Side-chain substitutions in a minibinder against PyrR

The target was the bifunctional protein PyrR.

Target sequence: MSDNTSPAAADTTKPRIREKGRLMSASEIDRTLVRLAHQIVEKHEGSGNLGLIGIKRRGVPLAKRIAKIIEGIEKQPVETGVLDISFYRDDLSTAGPKPTVQAGDIGFDIAGRDIVLMDDVLYTGRTIRAALDALFDHGRPRSVRLLVLIDRGHRELPIEAQFVGRVVPTSSKEIIEVKLNEVDGTDGVLLVELAD

Starting minibinder sequence: GEEEKFKKLVRALALLMRQVDEAVERARERGEKPAEIEYLRAMWELIMYVFDAFLKDGDLEEVLRQIRAFFEERGNEEERRAFEEFLRSLQ

Backbone model:
């Protein structure tokens, strides 16, 4: 389907991707976020001191959706913020200057708050490590916990999420694609595999 | 003051985060699985200790002693040098 006519050789290096299945429908994502919202409120004994911070890109809509659900449960708004972990990888990836984090993305004072960092997929843990580094520059929270929609394993750092939507162990050739309407125009979680 | 201690703890965390990234990259270059490397696990435990001290407004001098002991026992020459440079920058 995807390649009836290839452009010149310079544009034919795309890897083959085989969709292995849908892990979560839109409704399954919605139900999971409701469960996670309740778990967050239970763990923190309310919502009055919460701050939810989404890691770009797809952690942001997750945080906003969960904040709305918590507001419905607790009848008061919850602070939300954004961290942009745009690693400035001068294209060398192995070593180099520290990542650059844009100031002011969070939008509220994290001092003394219970922070829940949110991302779509937990993989090696390196994105979360960078998010922690960025968060520390903004103040001293009371606590920091991690929420992910999917934990796919393959940790390189022993980082664990306290709130997990679904654990999906993957092989090294499998990729989890989280799609959210705010970013991708549709909701869904797909398991795909790079073809040999 | 307290603000200065806070900033020094943040800088200590940043140093350790950089060192763990570099250690992960070295393991990957050697074809090793970072999750199975004891050094990386031990370094992350140190990071979590420092993070806990940061959250609890802990004792900076004790934190620095623990980091020094870690690199003296387990670190390579480059890591020890980076920590020595960090200590001088706190002057």
């Amino acid at each position: 389907m995807s390649d009836n006519t290839s452009p010149a050789a310079a544009d034919t290096t795309k890897p083959r991707i085989r969709e292995k299945g849908r892990l979560m429908s839109a409704s399954e994502i919605d139900r999971t976020l409701v469960r996670l919202a309740h778990q967050i409120v239970e763990k923190h004994e309310g919502s009055g001191n919460l701050g939810l911070i989404g890691i770009k890109r797809r952690g942001v809509p997750l945080a906003k959706r969960i904040a709305k659900i918590i507001e419905g449960i607790e009848k008061q708004p919850v602070e939300t913020g954004v961290l942009d972990i745009s690693f400035y990888r001068d294209d060398l990836s192995t070593a180099g200057p520290k990542p650059t984090v844009q100031a002011g993305d969070i939008g509220f004072d994290i001092a003394g708050r219970d922070i829940v960092l949110m991302d779509d997929v937990l993989y090696t843990g390196r994105t979360i490590r960078a998010a922690l580094d960025a968060l520390f520059d903004h103040g001293r929270p009371r606590s920091v916990r991690l929420l992910v929609l999917i934990d796919r394993g393959h940790r390189e750092l022993p980082i664990e999420a306290q709130f997990v939507g679904r654990v999906v162990p993957t092989s090294s050739k499998e990729i989890i694609e989280v799609k959210l309407n705010e970013v991708d125009g549709t909701d869904g979680v797909l398991l795909v595999e790079l073809a040999d | 003051g307290e603000e200065e201690k806070f900033k020094k703890l943040v800088r200590a965390l940043a140093l350790l985060m950089r060192q763990v990234d570099e250690a992960v990259e070295r393991a990957r270059e050697r074809g090793e699985k970072p999750a199975e490397i004891e050094y990386l696990r031990a370094m992350w435990e140190l990071i979590m200790y420092v993070f806990d001290a940061f959250l609890k407004d802990g004792d900076l001098e004790e934190v620095l002693r623990q980091i020094r002991a870690f690199f003296e026992e387990r670190g390579n020459e480059e890591e020890r040098r980076a920590f020595e440079e960090f200590l001088r920058s706190l002057q």

Every structure here was modeled, and every binding outcome was predicted from those models rather than measured.

The first design put arginine in place of the binder's Ala14, and predicted affinity rose sharply. Alanine, on the first helix, had only grazed the target's Asp133. The long, positively charged arginine formed salt bridges with Asp133 and Asp137, hydrogen-bonded to the Asp133 backbone and lay against the target's Phe136. Pairing with this acidic patch probably explained the gain, and the mutation was carried forward.

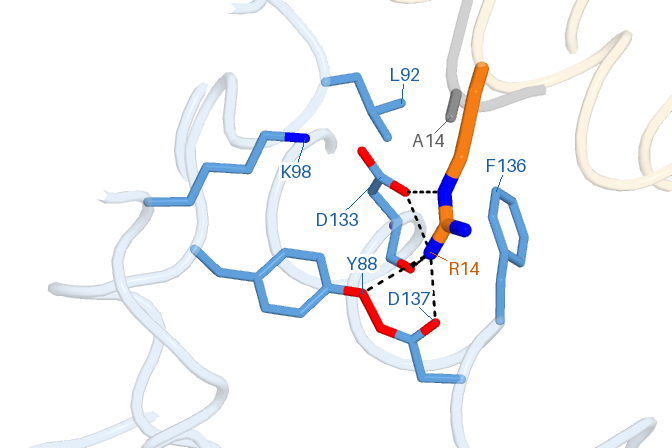
Arginine (orange) in place of Ala14 (gray), with target residues in blue, including Asp133, Phe136 and Asp137. Throughout, dashed lines are the polar contacts of just the one model drawn; the description keeps to bonds found in a majority of the models.

With phenylalanine in place of Leu55, predicted affinity fell far below that of the best design so far. Leucine, on the binder's second helix, had rested on the target's Pro141, while the ring also reached Phe136, Arg142, Ser143 and Val144. However, the binder's Arg14 and Met17 lost contact with Phe136, suggesting that the ring was accommodated at the expense of packing elsewhere.

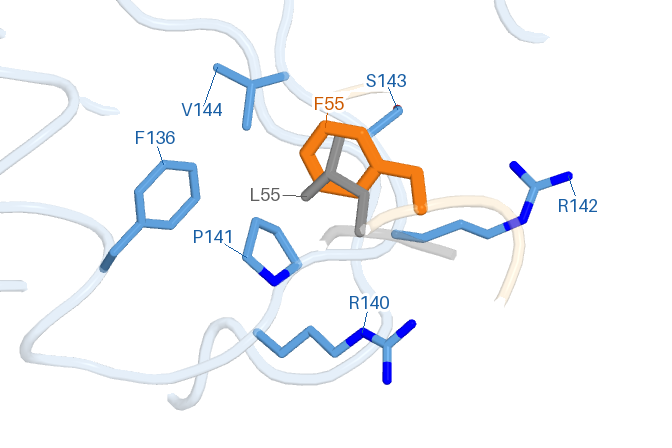
Phenylalanine in place of Leu55, with target Phe136 and Arg140 through Val144.

Tyrosine in place of Pro34 lowered predicted affinity. Proline, in a binder loop, had leaned against the target's Glu156, whereas tyrosine found no lasting partner. Because proline restricts the backbone, its removal may also have loosened the loop.

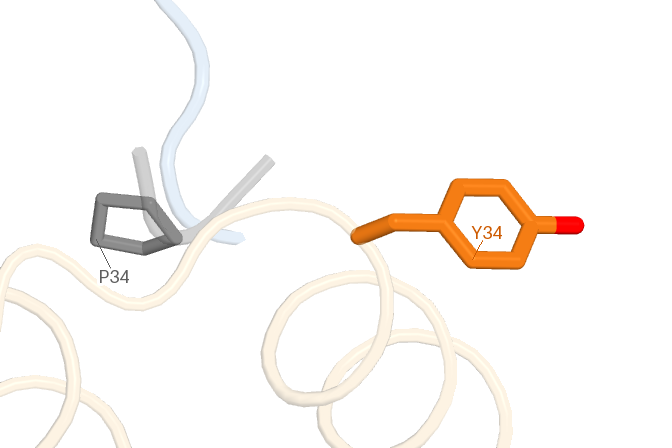
Tyrosine in place of Pro34, with the earlier binder overlaid on the new pose and no target residue near enough to show.

Combining tyrosine in place of Leu13 with histidine in place of Phe51 brought a steep fall in predicted affinity. On the first helix, position 13 gave up the target's Phe136 and only brushed Leu132 and Asp133. On the second, position 51 kept Phe136 but lost Leu132 and Val144, and the binder shifted. Both mutations brought polar groups to a hydrophobic surface, but this design could not separate their effects.

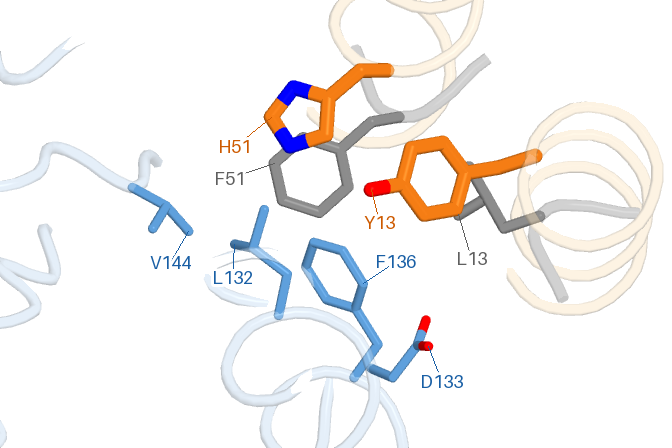
Tyrosine in place of Leu13 and histidine in place of Phe51, with target Leu132, Asp133, Phe136 and Val144.

When histidine in place of Phe51 was tried alone, predicted affinity again fell sharply. Phenylalanine had sat against the target's Leu132, Phe136 and Val144, and without it the binder could not be placed reliably. Histidine was thus sufficient for a large loss, probably because its smaller, polar ring suited that nonpolar patch poorly.

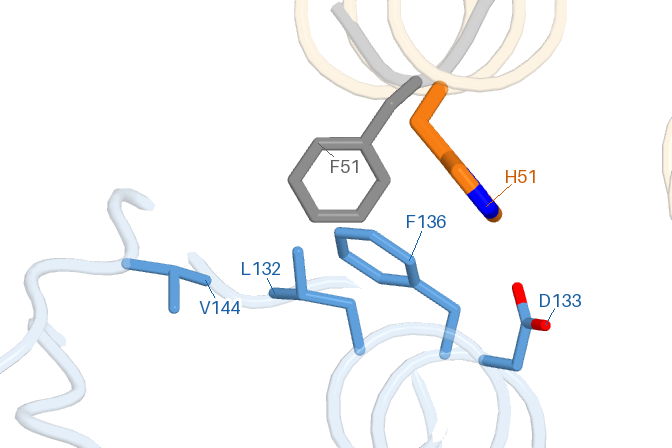
Histidine in place of Phe51, with target Leu132, Asp133, Phe136 and Val144.

The next design paired phenylalanine in place of Leu55 with glutamate in place of Asp57, and predicted affinity dropped a long way. The ring touched the target's Phe136, Pro141 and Arg142, while the binder's Arg14 again left Phe136. In the binder's loop, Asp57 had formed a salt bridge with the target's Arg140, which glutamate scarcely touched despite having the same charge. Since Phe55 alone had been very costly, glutamate's share remained unclear.

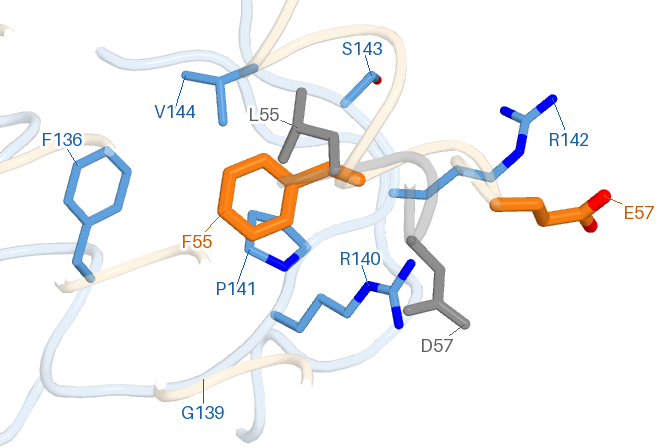
Phenylalanine in place of Leu55 and glutamate in place of Asp57, with target residues including Phe136, Arg140 and Pro141.

Tryptophan in place of Phe6, early in the first helix, caused a large fall in predicted affinity. Both rings lay against the target's Gly139 and Arg140, so the local contacts did not explain it. Elsewhere, the binder's Arg14 and Trp44 parted from the target's Phe136 and Leu132 respectively, hinting that the extra bulk disturbed the wider fit.

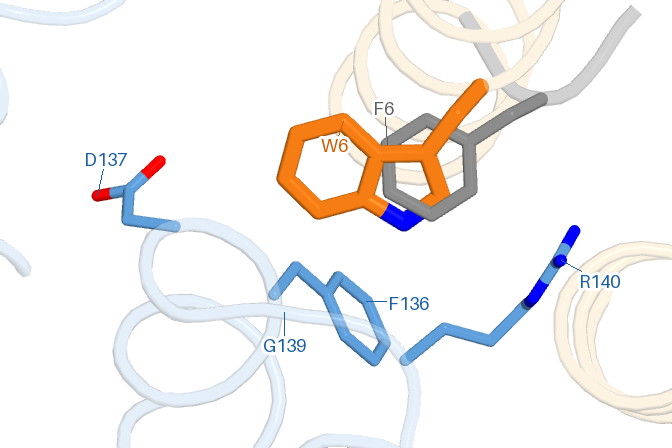
Tryptophan in place of Phe6, with target Phe136, Asp137, Gly139 and Arg140.

Alanine in place of Glu2 left predicted affinity essentially unchanged. Neither side chain, at the start of the first helix, engaged the target consistently, so there was apparently little to gain or lose. Glu2 was retained.

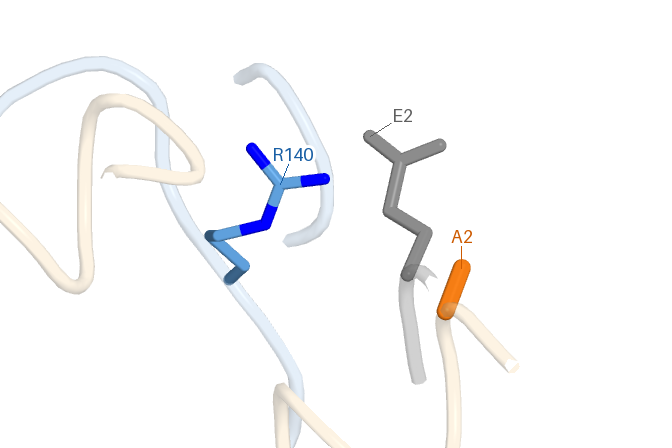
Alanine in place of Glu2, with target Arg140.

With methionine in place of Leu55, predicted affinity held about level. Methionine kept the contact with the target's Pro141 and added Ser143, although the binder's Phe6 and Asp57 lost some packing. A flexible hydrophobic chain seemed an adequate substitute for leucine, but it was not adopted.

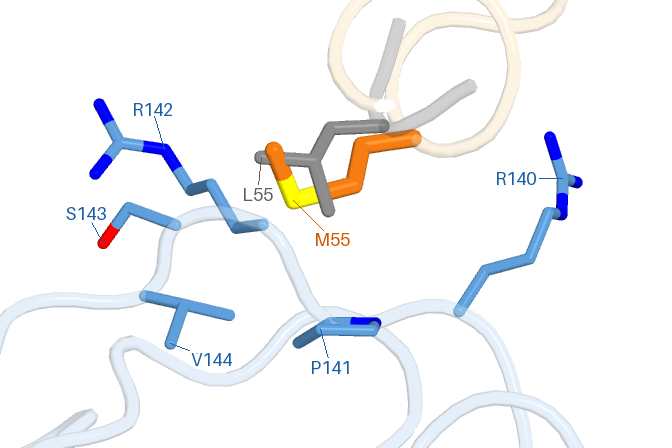
Methionine in place of Leu55, with target Arg140 through Val144.

Tyrosine in place of Leu55 sent predicted affinity sharply down. The modeled complex was too uncertain to show what replaced leucine's contact with the target's Pro141. Together with the phenylalanine result, this suggested that the site took a rigid aromatic ring less readily than an aliphatic chain.

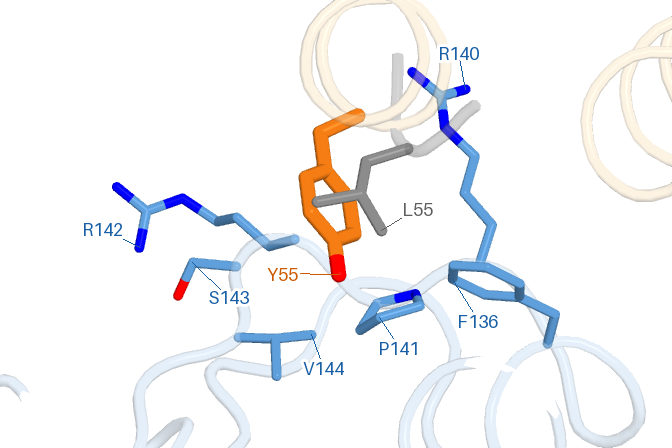
Tyrosine in place of Leu55, with target Phe136 and Arg140 through Val144.

Glutamate in place of Leu55 also cut predicted affinity severely. It lost the target's Pro141 and only skimmed Arg142 and Val144. The binder moved, and its Arg14 and Met17 came away from the target's Phe136. Glutamate is close to methionine in size, so the likely problem was a charge where nonpolar packing was needed.

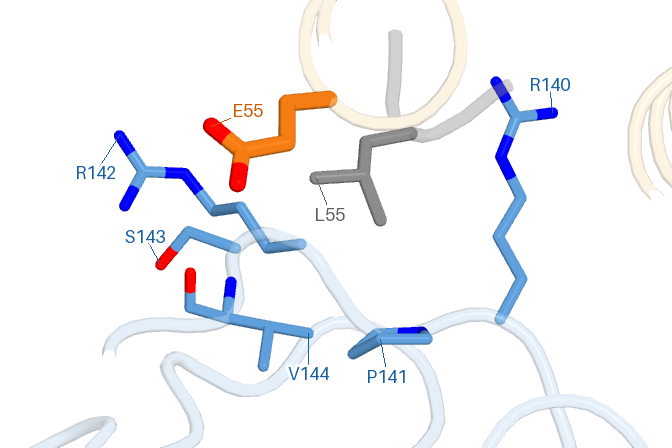
Glutamate in place of Leu55, with target Arg140 through Val144.

With valine in place of Pro34, predicted affinity fell steeply. Proline had touched the target's Glu156, but the variant yielded no dependable binding arrangement to compare. As valine is similarly small and nonpolar, and tyrosine had also fared worse, proline's hold on the loop's shape may have been what mattered.

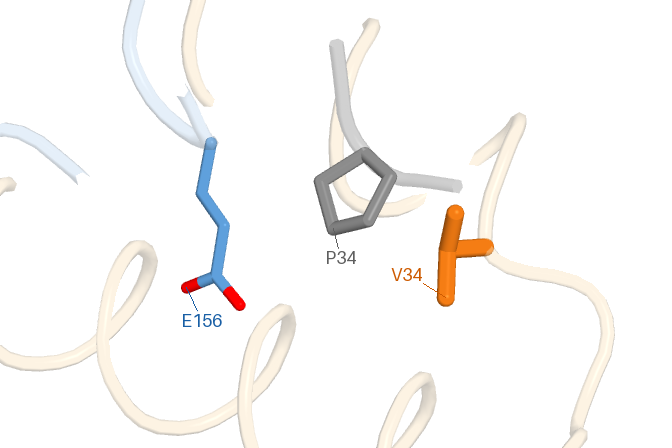
Valine in place of Pro34, overlaid on the earlier design's pose, with target Glu156.

Lysine in place of Arg28, together with threonine in place of Phe54, raised predicted affinity. On the first helix, lysine kept the salt bridge to the target's Glu156 and added packing against it, while remaining near the like-charged Arg126. On the second, position 54 exchanged its packing and backbone hydrogen bond with the target's Arg140 for contact with Phe136. The binder's Asp21 also gained a salt bridge to Arg126, and its Phe6 met Phe136 as its Arg14 and Met17 left that ring. Neither mutation could be credited alone, and both joined Arg14 in the best design so far.

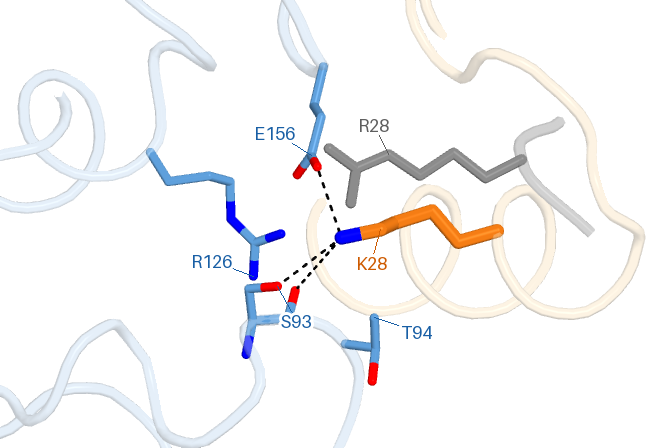
Lysine in place of Arg28, with target Ser93, Thr94, Arg126 and Glu156.

On this background, valine in place of Phe51 produced a large drop in predicted affinity. No trustworthy placement of the binder emerged. Valine is hydrophobic, but was probably too short to span the target's Leu132, Phe136 and Val144 as phenylalanine had. Read alongside histidine, it suggested that the position needed both reach and nonpolar character.

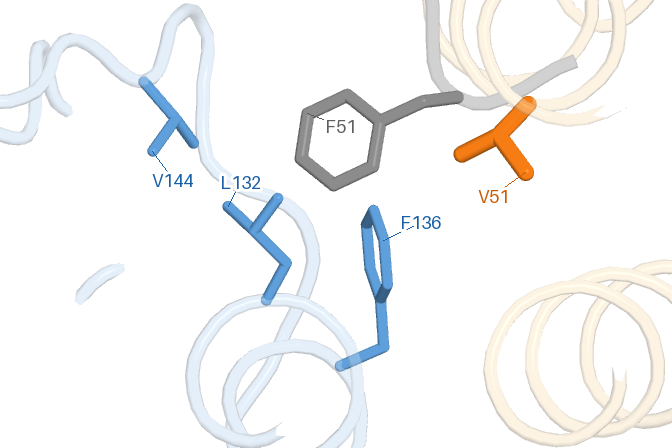
Valine in place of Phe51, overlaid on the earlier design's pose, with target Leu132, Phe136 and Val144.

With phenylalanine in place of Met17, predicted affinity rose. Methionine, midway along the first helix, had lain against the target's Arg129 and Asp133. Phenylalanine kept both and reached Leu132 as well, so its flat ring plausibly covered more of the hydrophobic surface on the target's helix. The mutation was added to the best design so far.

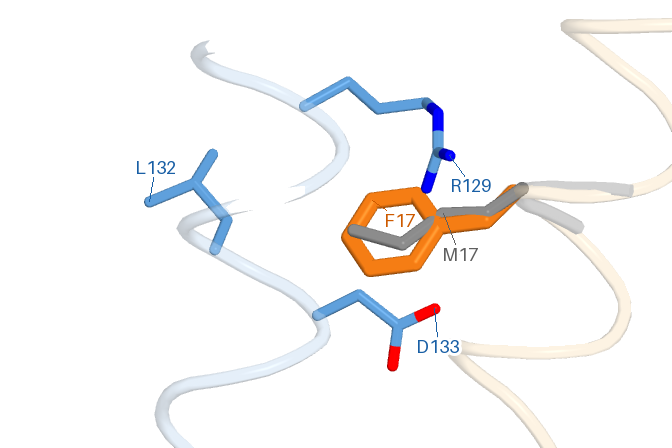
Phenylalanine in place of Met17, with target Arg129, Leu132 and Asp133.

Isoleucine in place of Leu40 made no appreciable difference to predicted affinity. Leucine, on the second helix, had no persistent contact with the target, and isoleucine only brushed Glu156, Leu157 and Pro158. The binder's loop residues Pro34 and Ala35 lost some contact with the target's Arg155 and Glu156, at no evident net cost. Leu40 stayed.

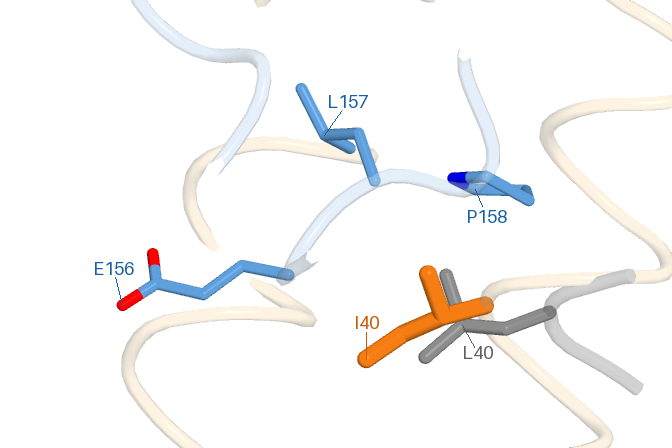
Isoleucine in place of Leu40, with target Glu156, Leu157 and Pro158.

Tryptophan in place of Phe17 lowered predicted affinity greatly. It retained the target's Arg129, Leu132 and Asp133 and even added Phe136. Farther along, however, the binder's Val24 left the target's Leu157, and its Ala35 lost both packing and a backbone hydrogen bond with Glu156. The larger ring may have overfilled a site that phenylalanine fitted, levering that end of the interface away.

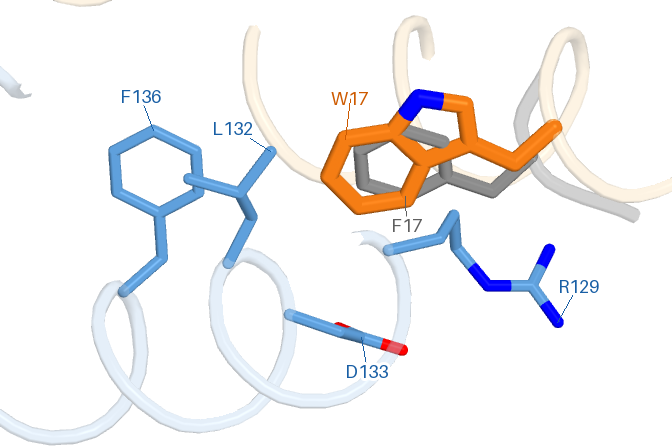
Tryptophan in place of Phe17, with target Arg129, Leu132, Asp133 and Phe136.

With valine in place of Phe6, predicted affinity fell heavily. Phenylalanine had rested against the target's Phe136 and Arg140, whereas the variant's position on the target was uncertain. Valine presumably lacked the reach, just as tryptophan may have had too much bulk.

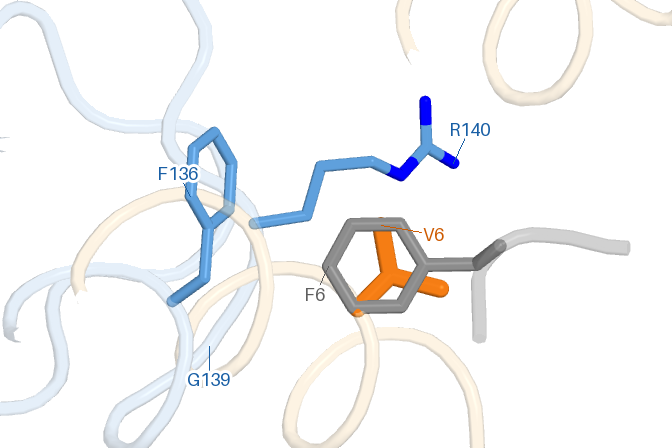
Valine in place of Phe6, overlaid on the earlier design's pose, with target Phe136, Gly139 and Arg140.

The best design overall carried arginine in place of Ala14, phenylalanine in place of Met17, lysine in place of Arg28 and threonine in place of Phe54. Its predicted affinity stood far above that of the starting design, and its interface was modeled with confidence.

Final sequence: GEEEKFKKLVRALRLLFRQVDEAVERAKERGEKPAEIEYLRAMWELIMYVFDATLKDGDLEEVLRQIRAFFEERGNEEERRAFEEFLRSLQ

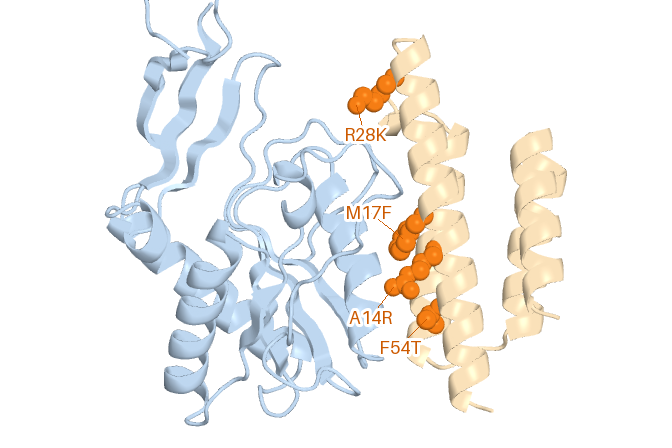
The whole final complex, with the target pale blue, the binder pale orange and side chains that differ from the start as orange spheres.

The predictions favored a binder that covered the target's Leu132, Phe136 and Val144 with closely sized hydrophobic side chains. Phenylalanine did best among the residues tried at binder positions 6, 17 and 51, supported by Val10 and Leu13, while position 55 suited leucine or methionine beside the target's Pro141. The binder's Trp44, which was never varied, extended the packing to the target's Arg129, Leu157, Pro158 and Ile159.

Around that core, the predictions favored complementary charges, most clearly arginine at binder position 14 facing the target's Asp133 and Asp137. The binder's Asp21 and Glu25 paired with the target's Arg129 and Arg126, and its Lys28, tested only together with Thr54, paired with Glu156. Proline was preferred at loop position 34, next to the backbone hydrogen bond from the binder's Ala35 to that same glutamate. The changes to avoid, by these predictions, were tryptophan at 6 or 17, valine at 6 or 51, histidine at 51, an aromatic or acidic residue at 55, and replacement of the loop proline.